A tyrosine set in a helix, with hydrophobic and charged neighbors around it, was the landmark of the site studied here on a resolvase-like protein from Kribbella. The binder was a nanobody. All structures were computed, as was every judgment of whether a substitution helped, hurt or preserved binding; nothing was measured.

Target sequence: MFDHPLAYAYLCAYLLPCASEVNRTKERLNAFAAASGLELAATFVEDDARRPLAFERFFRAVVRDQVEVVLLPSLLHVMVLGSPGRIREYFEAATEARIVIIDQDVTNLVGEAIS

Starting nanobody: QVQLQESGGGLVMTGGSLRLSCAVSGRTSIVATMAWFRQAPGKEREFVSGMNHLSDSTYSADSVKDRFTISRDKTKNTVYLQMNSLKPEDTAVYYCAAAVPPPFSDIPSPSEYNYWGQGTQVTVSS

Predicted structure:
């Protein structure tokens, strides 16, 4: 049926400085999926921090389609929903999907200031 | 596979106070939000107060926000509803509920909640 495991991705456009950076982020997500042997079938883009409807649709789609892997640029993209670690634990437990971070250097705001 | 159990209901005089408890067991890690609903005889189940433990935010219906306070004991997986200045119109069966995923609306409907307790009766007499 599938040659590659199915994956979905999520990102927050408002965390990125411009539309071209959003597009580059989508390209990085696609490239990571291809390099990892994943079929990235959907990318959910959040553009309203006060009403994260795209996250709700993403969550429901992951559960509905039994997606095993989800891709994020970094955990910063779920920070509006609460603490990134608490959200990761919740998401993985509730959906049974594994979160994979494609940019490990920005999973922590302190990490941007590499000493 | 979450179980919710309410306690603390009873009979109280107008102006009195009660504290309701909701114990959460089972797969507690998937529970991000908890809420209290109530249903008076002949009425639809209505939202009372809720919290989201991912963000530590709380919401209350306008009719109770000055009198009822929701809180959580993180170590006991228990959510409380402190009800003060009770009125006869607060008489209802009170239900504890949990939602997966967390509801997004400011005043969530009962349909947004997946898990429910059996309810506890609160009766406020004149």
């Amino acid at each position: 049926m599938f040659d590659h495991p199915l994956a979905y991705a999520y990102l927050c456009a408002y965390l990125l400085p411009c539309a071209s950076e959003v597009n580059r982020t989508k390209e990085r997500l696609n490239a990571f999926a291809a390099a990892s042997g994943l079929e990235l079938a959907a990318t959910f883009v959040e553009d309203d921090a006060r009403r994260p409807l795209a996250f709700e649709r993403f969550f429901r789609a992951v559960v509905r389609d039994q997606v095993e892997v989800v891709l994020l640029p970094s955990l910063l993209h779920v920070m509006v929903l609460g603490s990134p670690g608490r959200i990761r634990e919740y998401f993985e437990a509730a959906t049974e999907a594994r979160i994979v971070i494609i940019d490990q250097d920005v999973t922590n705001l302190v990490g941007e200031a590499i000493s | 596979q979450v179980q919710l159990q309410e306690s603390g209901g009873g009979l109280v005089m107008t102006g009195g106070s009660l504290r309701l408890s909701c114990a959460v067991s089972g797969r507690t890690s998937i529970v991000a939000t908890m809420a209290w609903f109530r249903q008076a005889p002949g009425k639809e189940r209505e939202f009372v107060s809720g919290m989201n433990h991912l963000s530590d935010s709380t919401y209350s219906a306008d009719s109770v926000k000055d009198r009822f306070t929701i809180s959580r004991d993180k170590t006991k997986n228990t959510v409380y509803l402190q009800m003060n200045s009770l009125k006869p119109e607060d008489t209802a069966v009170y239900y504890c509920a949990a939602a997966v995923p967390p509801p997004f609306s400011d005043i969530p409907s009962p349909s947004e909640y997946n898990y429910w307790g059996q309810g506890t009766q609160v009766t406020v007499s004149s």

Numbering ran sequentially along each chain, not by an antibody scheme. Each variant was built on and compared with the reference, the best design so far.

## Round 1: position 104

The binder's CDR3 loop received phenylalanine 104 to tryptophan. The starting design could not be placed reliably on the target, so Phe104 had no assignable contacts. With tryptophan, the target was predicted to be held about equally tightly. The placement remained uncertain, and the start stayed the reference.

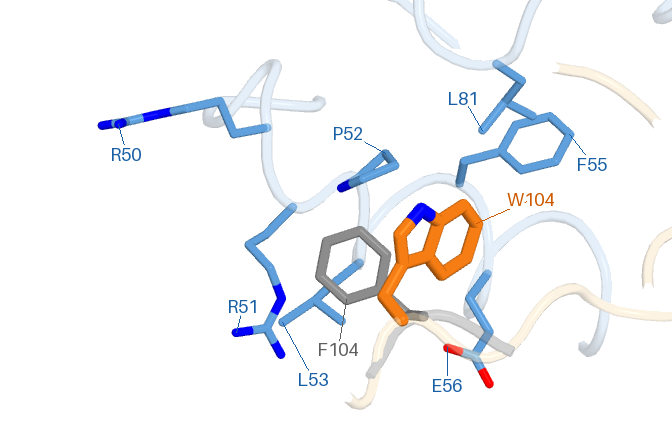
Phenylalanine 104 to tryptophan near target Arg51, Pro52 and Leu53, with the old side chain gray, the new one orange and target residues blue. These views use one predicted model apiece and draw its polar contacts as dashes; only those that persist from model to model count as bonds in the text.

## Round 2: positions 103 and 104

Proline 103 to leucine was paired with phenylalanine 104 to isoleucine, again with no known contacts beforehand. The variant showed improved predicted binding and became the reference.

A defined pose emerged. Ile104 packed against target Arg51, Pro52 and Leu53, and made backbone hydrogen bonds with Arg51 and Glu56. Leu103 only grazed target Glu56 and Arg60. A compact hydrophobic side chain may have suited the patch, or losing proline may have freed the loop; neither substitution could be credited alone.

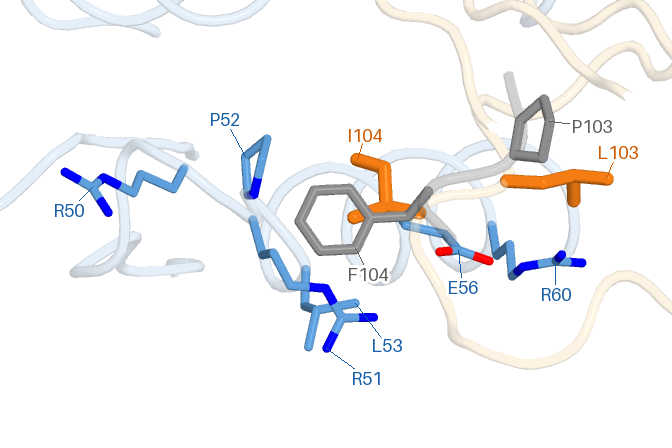
Proline 103 to leucine and phenylalanine 104 to isoleucine, with target Arg51, Pro52, Leu53, Glu56 and Arg60.

## Round 3: positions 100 and 105

Valine 100 to isoleucine came with serine 105 to lysine. Val100 had rested on target Phe59 and made a backbone hydrogen bond with Tyr90, while Ser105 hydrogen-bonded to target Glu56. What the pair did to predicted binding was weaken it. No dependable pose remained. Crowding at 100 or loss of the serine hydroxyl could have been responsible.

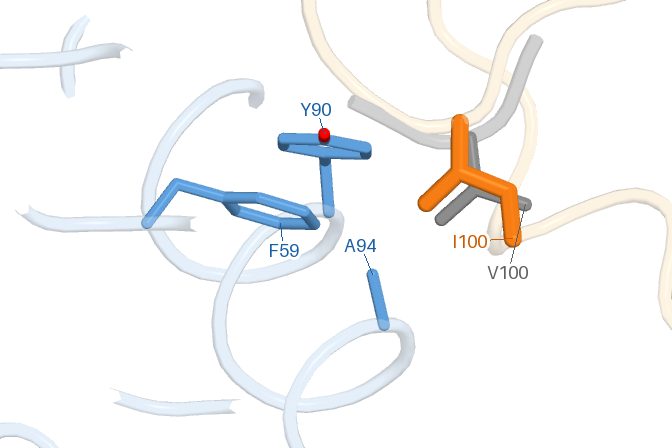
Valine 100 to isoleucine, with target Phe59, Tyr90 and Ala94.

## Round 4: positions 29 and 30

In CDR1, serine 29 to proline accompanied isoleucine 30 to phenylalanine. Ser29 had brushed target Glu89, Tyr90 and Ala93, and Ile30 had lain against Ala93 and Ala94. This variant led to a large loss of predicted affinity, and its placement became unreliable. Proline may have distorted the loop, or the ring may have fitted poorly against the alanines.

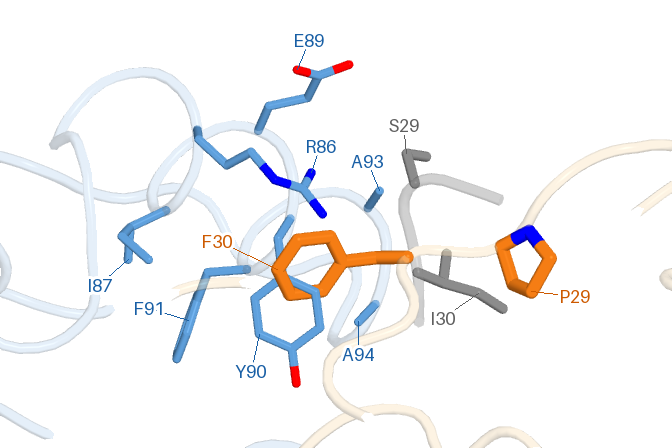
Serine 29 to proline and isoleucine 30 to phenylalanine, overlaid on the reference pose beside target Glu89, Tyr90, Ala93 and Ala94.

## Round 5: position 105

One change was made to the binder: serine 105 to glutamate. The serine had bonded to target Glu56 through both backbone and side chain. The computed outcome was a steep decline in binding, with no trustworthy pose. A hydrogen-bond donor had given way to a negative charge, which Glu56 probably repelled.

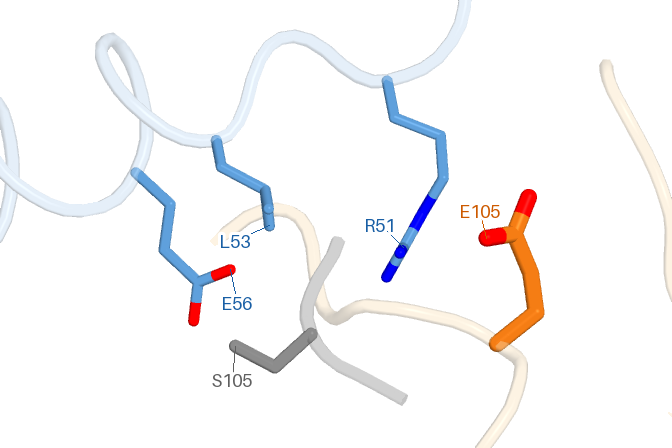
Serine 105 to glutamate, overlaid on the reference pose beside target Arg51, Leu53 and Glu56.

## Round 6: position 106

Aspartate 106 to glycine replaced a binder residue that had formed a salt bridge with target Arg51. Introducing it gave an improvement in predicted binding, and it was carried forward.

Gly106 made only faint contact with Arg51, so the contacts did not explain the gain. Possibly the bridge was worth little, and glycine let the loop turn more easily.

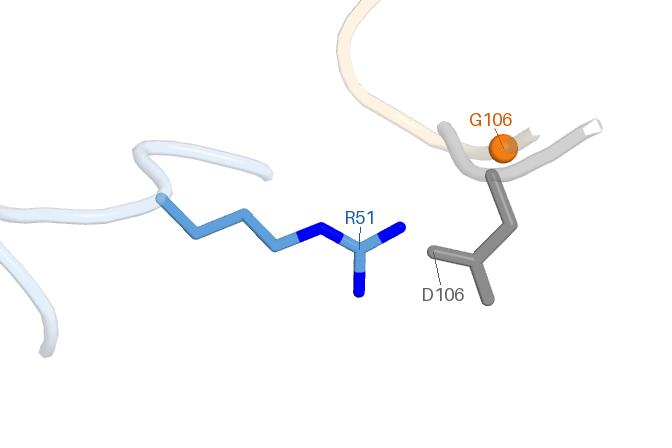
Aspartate 106 to glycine, with target Arg51.

## Round 7: position 104

Isoleucine 104 to tryptophan altered the residue seated on target Arg51, Pro52 and Leu53. With tryptophan, the target was expected to be held more weakly.

Trp104 kept the backbone bond with Arg51 and the packing on Pro52, and reached target Phe55 and Leu81; binder Pro102 also gained contact with Tyr90. However, the backbone bond with Glu56 and the packing on Arg51 and Leu53 disappeared. The large ring apparently shifted the loop at a net cost, so Ile104 stayed.

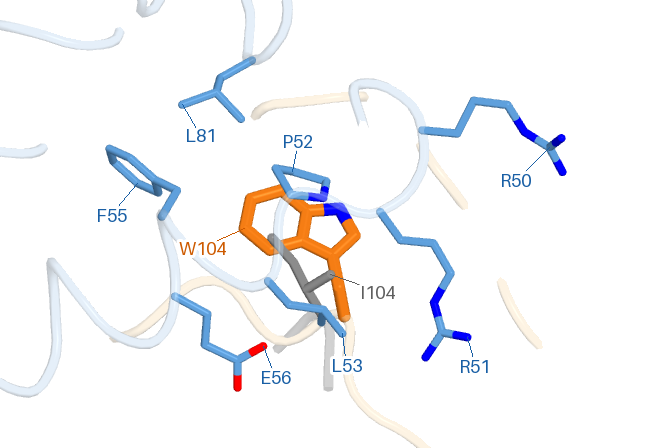
Isoleucine 104 to tryptophan, with target Arg51, Pro52, Leu53, Phe55, Glu56 and Leu81.

## Round 8: position 32

Alanine 32 to tryptophan changed a CDR1 residue that had sat against target Tyr90. The variant showed sharply reduced predicted binding and could not be positioned with confidence. There was probably little room beside the tyrosine for more than a methyl group.

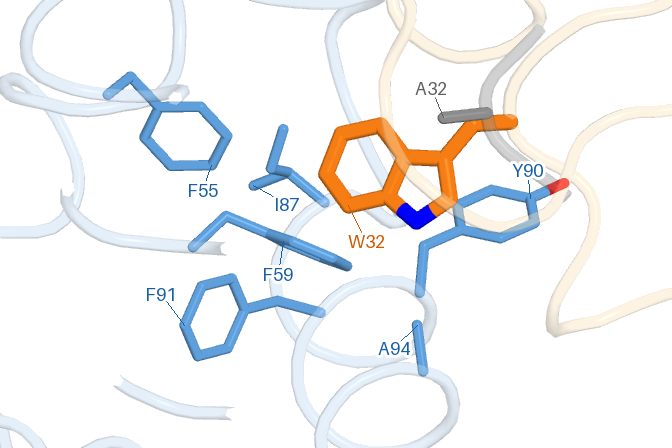
Alanine 32 to tryptophan, with target Phe55, Phe59, Ile87 and Tyr90.

## Round 9: position 112

Glutamate 112 to leucine replaced the binder's salt-bridge partner for target Arg60. What it did to computed binding was weaken it greatly, leaving the pose unresolved. Leucine could not pair with the arginine's charge, which suggested that this bridge mattered.

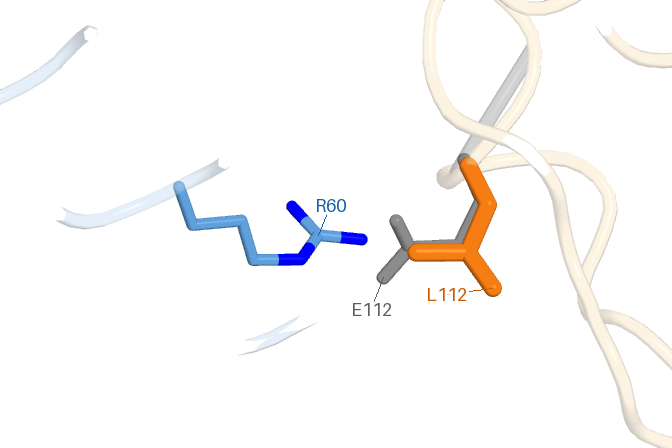
Glutamate 112 to leucine, overlaid on the reference pose beside target Arg60.

## Round 10: positions 31 and 103

Valine 31 to alanine was combined with leucine 103 to phenylalanine. Val31 had lightly touched target Tyr90, and Leu103 had skimmed Glu56 and Arg60. The variant brought a large predicted affinity loss and no reliable placement. Such marginal contacts did not account for it; either residue may have helped shape its loop.

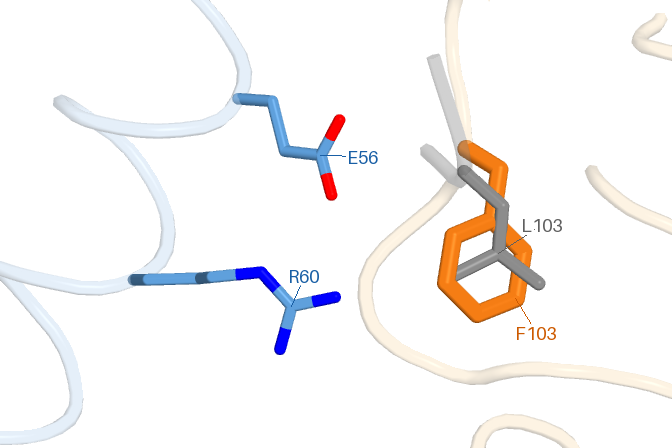
Leucine 103 to phenylalanine, overlaid on the reference pose beside target Glu56 and Arg60.

## Round 11: position 112

The next change was glutamate 112 to tyrosine, at the salt bridge with target Arg60. The predicted outcome was a severe decline in binding, without a settled pose. Tyrosine can stack on arginine and form hydrogen bonds, but these apparently could not replace a negative charge.

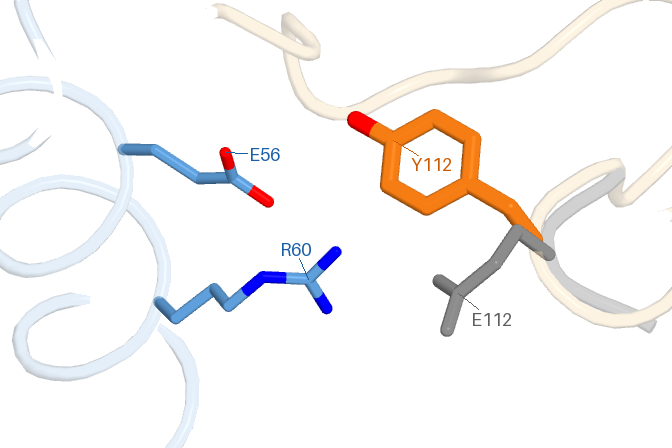
Glutamate 112 to tyrosine, overlaid on the reference pose beside target Glu56 and Arg60.

## Round 12: positions 31 and 55

Valine 31 to tryptophan joined serine 55 to phenylalanine. Val31 had grazed target Tyr90, and Ser55 in CDR2 had shared a backbone-to-backbone hydrogen bond with target Leu81. Introducing both gave a large drop in modelled binding, and the pose became doubtful. Either ring might have obstructed a close approach.

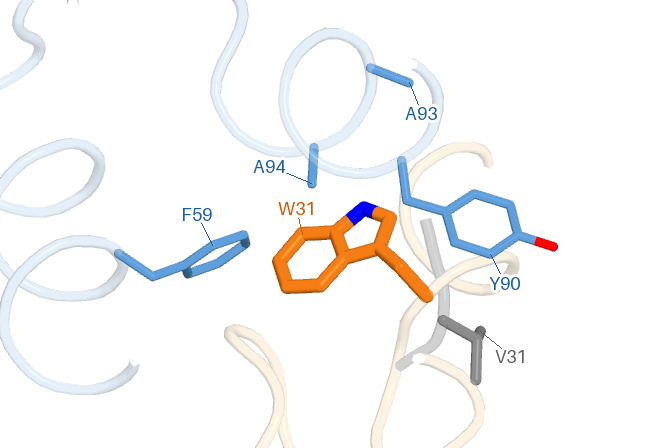
Valine 31 to tryptophan, with target Phe59, Tyr90, Ala93 and Ala94.

## Round 13: positions 55 and 103

Serine 55 to leucine was tried with leucine 103 to glycine. The serine's backbone had bonded to target Leu81, and the leucine had lain at the edge of Glu56 and Arg60. With this pair, the target was predicted to be held far more weakly, in no definite orientation. Bulk at 55 or slack in CDR3 were both plausible causes.

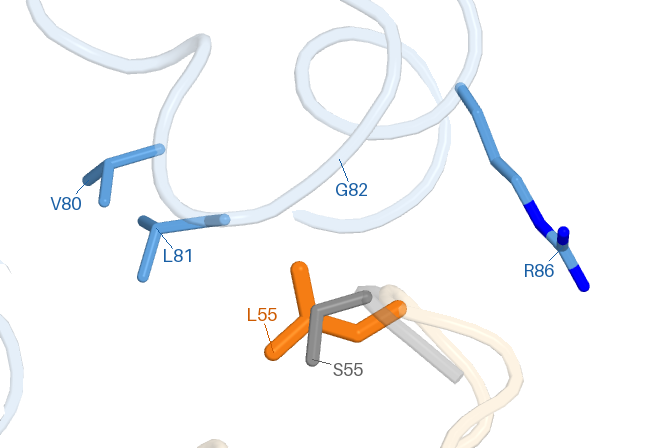
Serine 55 to leucine, with target Val80, Leu81, Gly82 and Arg86.

## Round 14: position 104

Isoleucine 104 to glutamate changed the side chain nestled against target Arg51, Pro52 and Leu53. The variant showed greatly reduced predicted binding and lacked a credible pose. Despite the nearby arginine, this spot seemed to favor compact nonpolar packing, and Glu56 may have repelled the new charge.

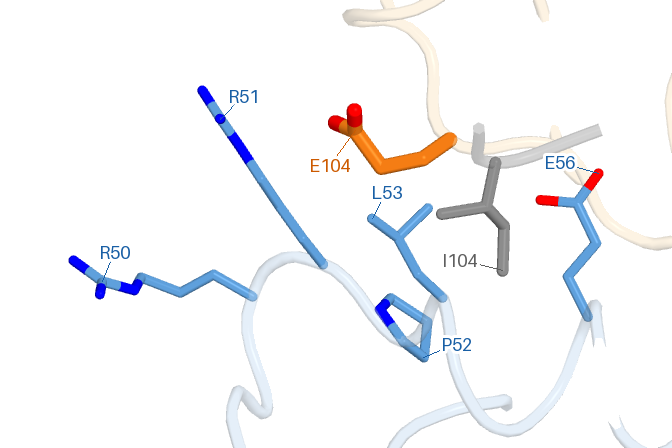
Isoleucine 104 to glutamate, with target Arg51, Pro52, Leu53 and Glu56.

## Round 15: positions 32 and 56

Alanine 32 to leucine came with aspartate 56 to leucine. Binder Ala32 had packed against target Tyr90, and binder Asp56 had formed a salt bridge with target Arg86. What the pair did to expected binding was weaken it severely, leaving the placement uncertain. Crowding at 32 would have matched round 8, but the lost charge pair could also have contributed.

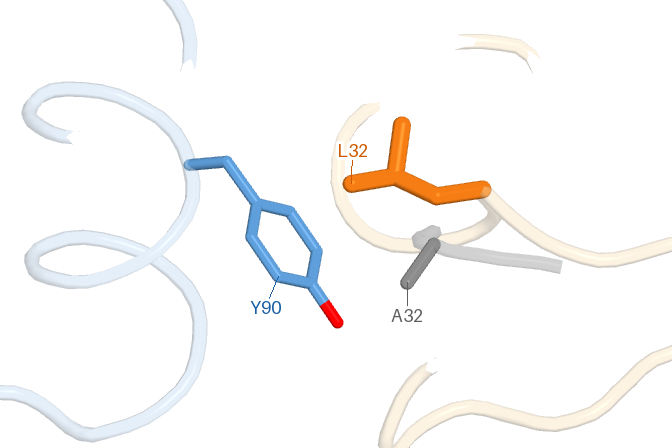
Alanine 32 to leucine, with target Tyr90.

## Round 16: position 112

Glutamate 112 to phenylalanine again replaced the partner of target Arg60. This variant gave a large loss of predicted affinity and no dependable pose. All three uncharged replacements had now fared alike, pointing to the carboxylate as the important feature.

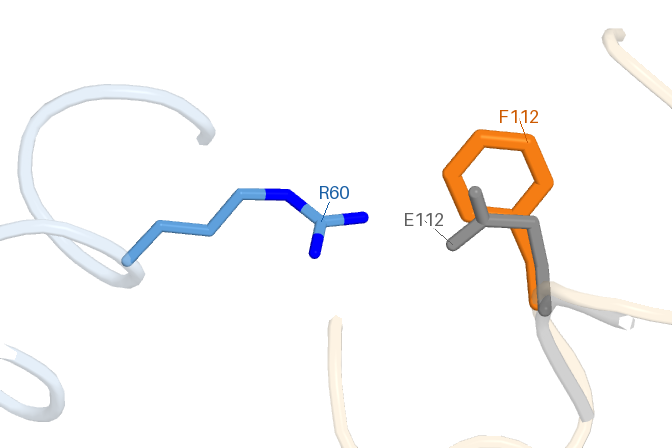
Glutamate 112 to phenylalanine, overlaid on the reference pose beside target Arg60.

## Round 17: position 101

The binder received proline 101 to threonine, where the proline had packed against target Phe59 and Arg60. The predicted outcome was an improvement in binding, and the variant became the reference.

Thr101 touched the same two residues, so the contacts offered no explanation. Releasing proline's backbone constraint may have let CDR3 settle better.

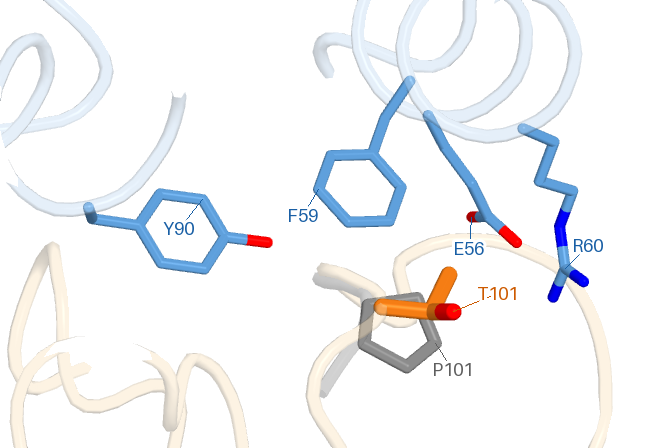
Proline 101 to threonine, with target Glu56, Phe59, Arg60 and Tyr90.

## What the predictions favored

The round 17 design was the best overall, carrying Thr101, Leu103, Ile104 and Gly106, all in CDR3. Its predicted binding was far better than that of the start, although the modelled interface was only moderately certain.

Final nanobody: QVQLQESGGGLVMTGGSLRLSCAVSGRTSIVATMAWFRQAPGKEREFVSGMNHLSDSTYSADSVKDRFTISRDKTKNTVYLQMNSLKPEDTAVYYCAAAVTPLISGIPSPSEYNYWGQGTQVTVSS

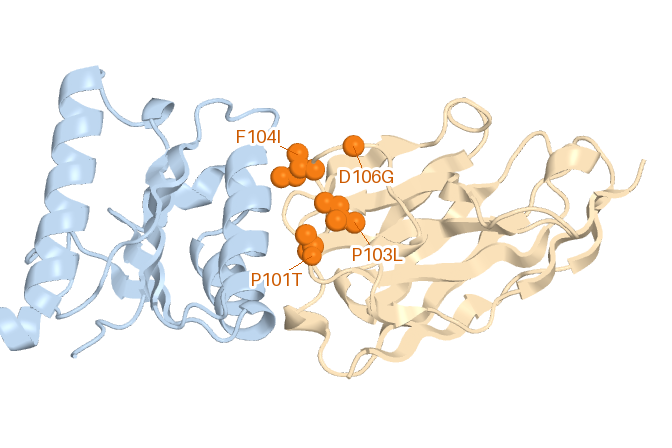
The whole final complex, with the target pale blue, the binder pale orange and side chains differing from the start as orange spheres.

The predictions favored a binder covering two hydrophobic stretches of the target. Around target Tyr90, binder Ala32 and Leu54 packed on the tyrosine, Val100 made a backbone hydrogen bond with it, and Ile30 lay on Ala93 and Ala94. Along the other stretch, binder Thr101 and Pro102 covered target Phe59, and Ile104 sat on Arg51, Pro52 and Leu53.

The clearest preferences were a compact hydrophobic residue at binder position 104, a small one at 32, a hydrogen-bond donor such as serine at 105 facing target Glu56, and a negative charge at 112 facing target Arg60. Threonine at 101 and glycine at 106 were also favored, perhaps for loop shape. The substitutions to avoid were tryptophan at 32 or 104, glutamate at 104 or 105, and hydrophobic or aromatic replacements for Glu112. Changes at 29, 30, 31, 55, 56, 100 and 103 were tested only in pairs, so those positions' individual needs remained open.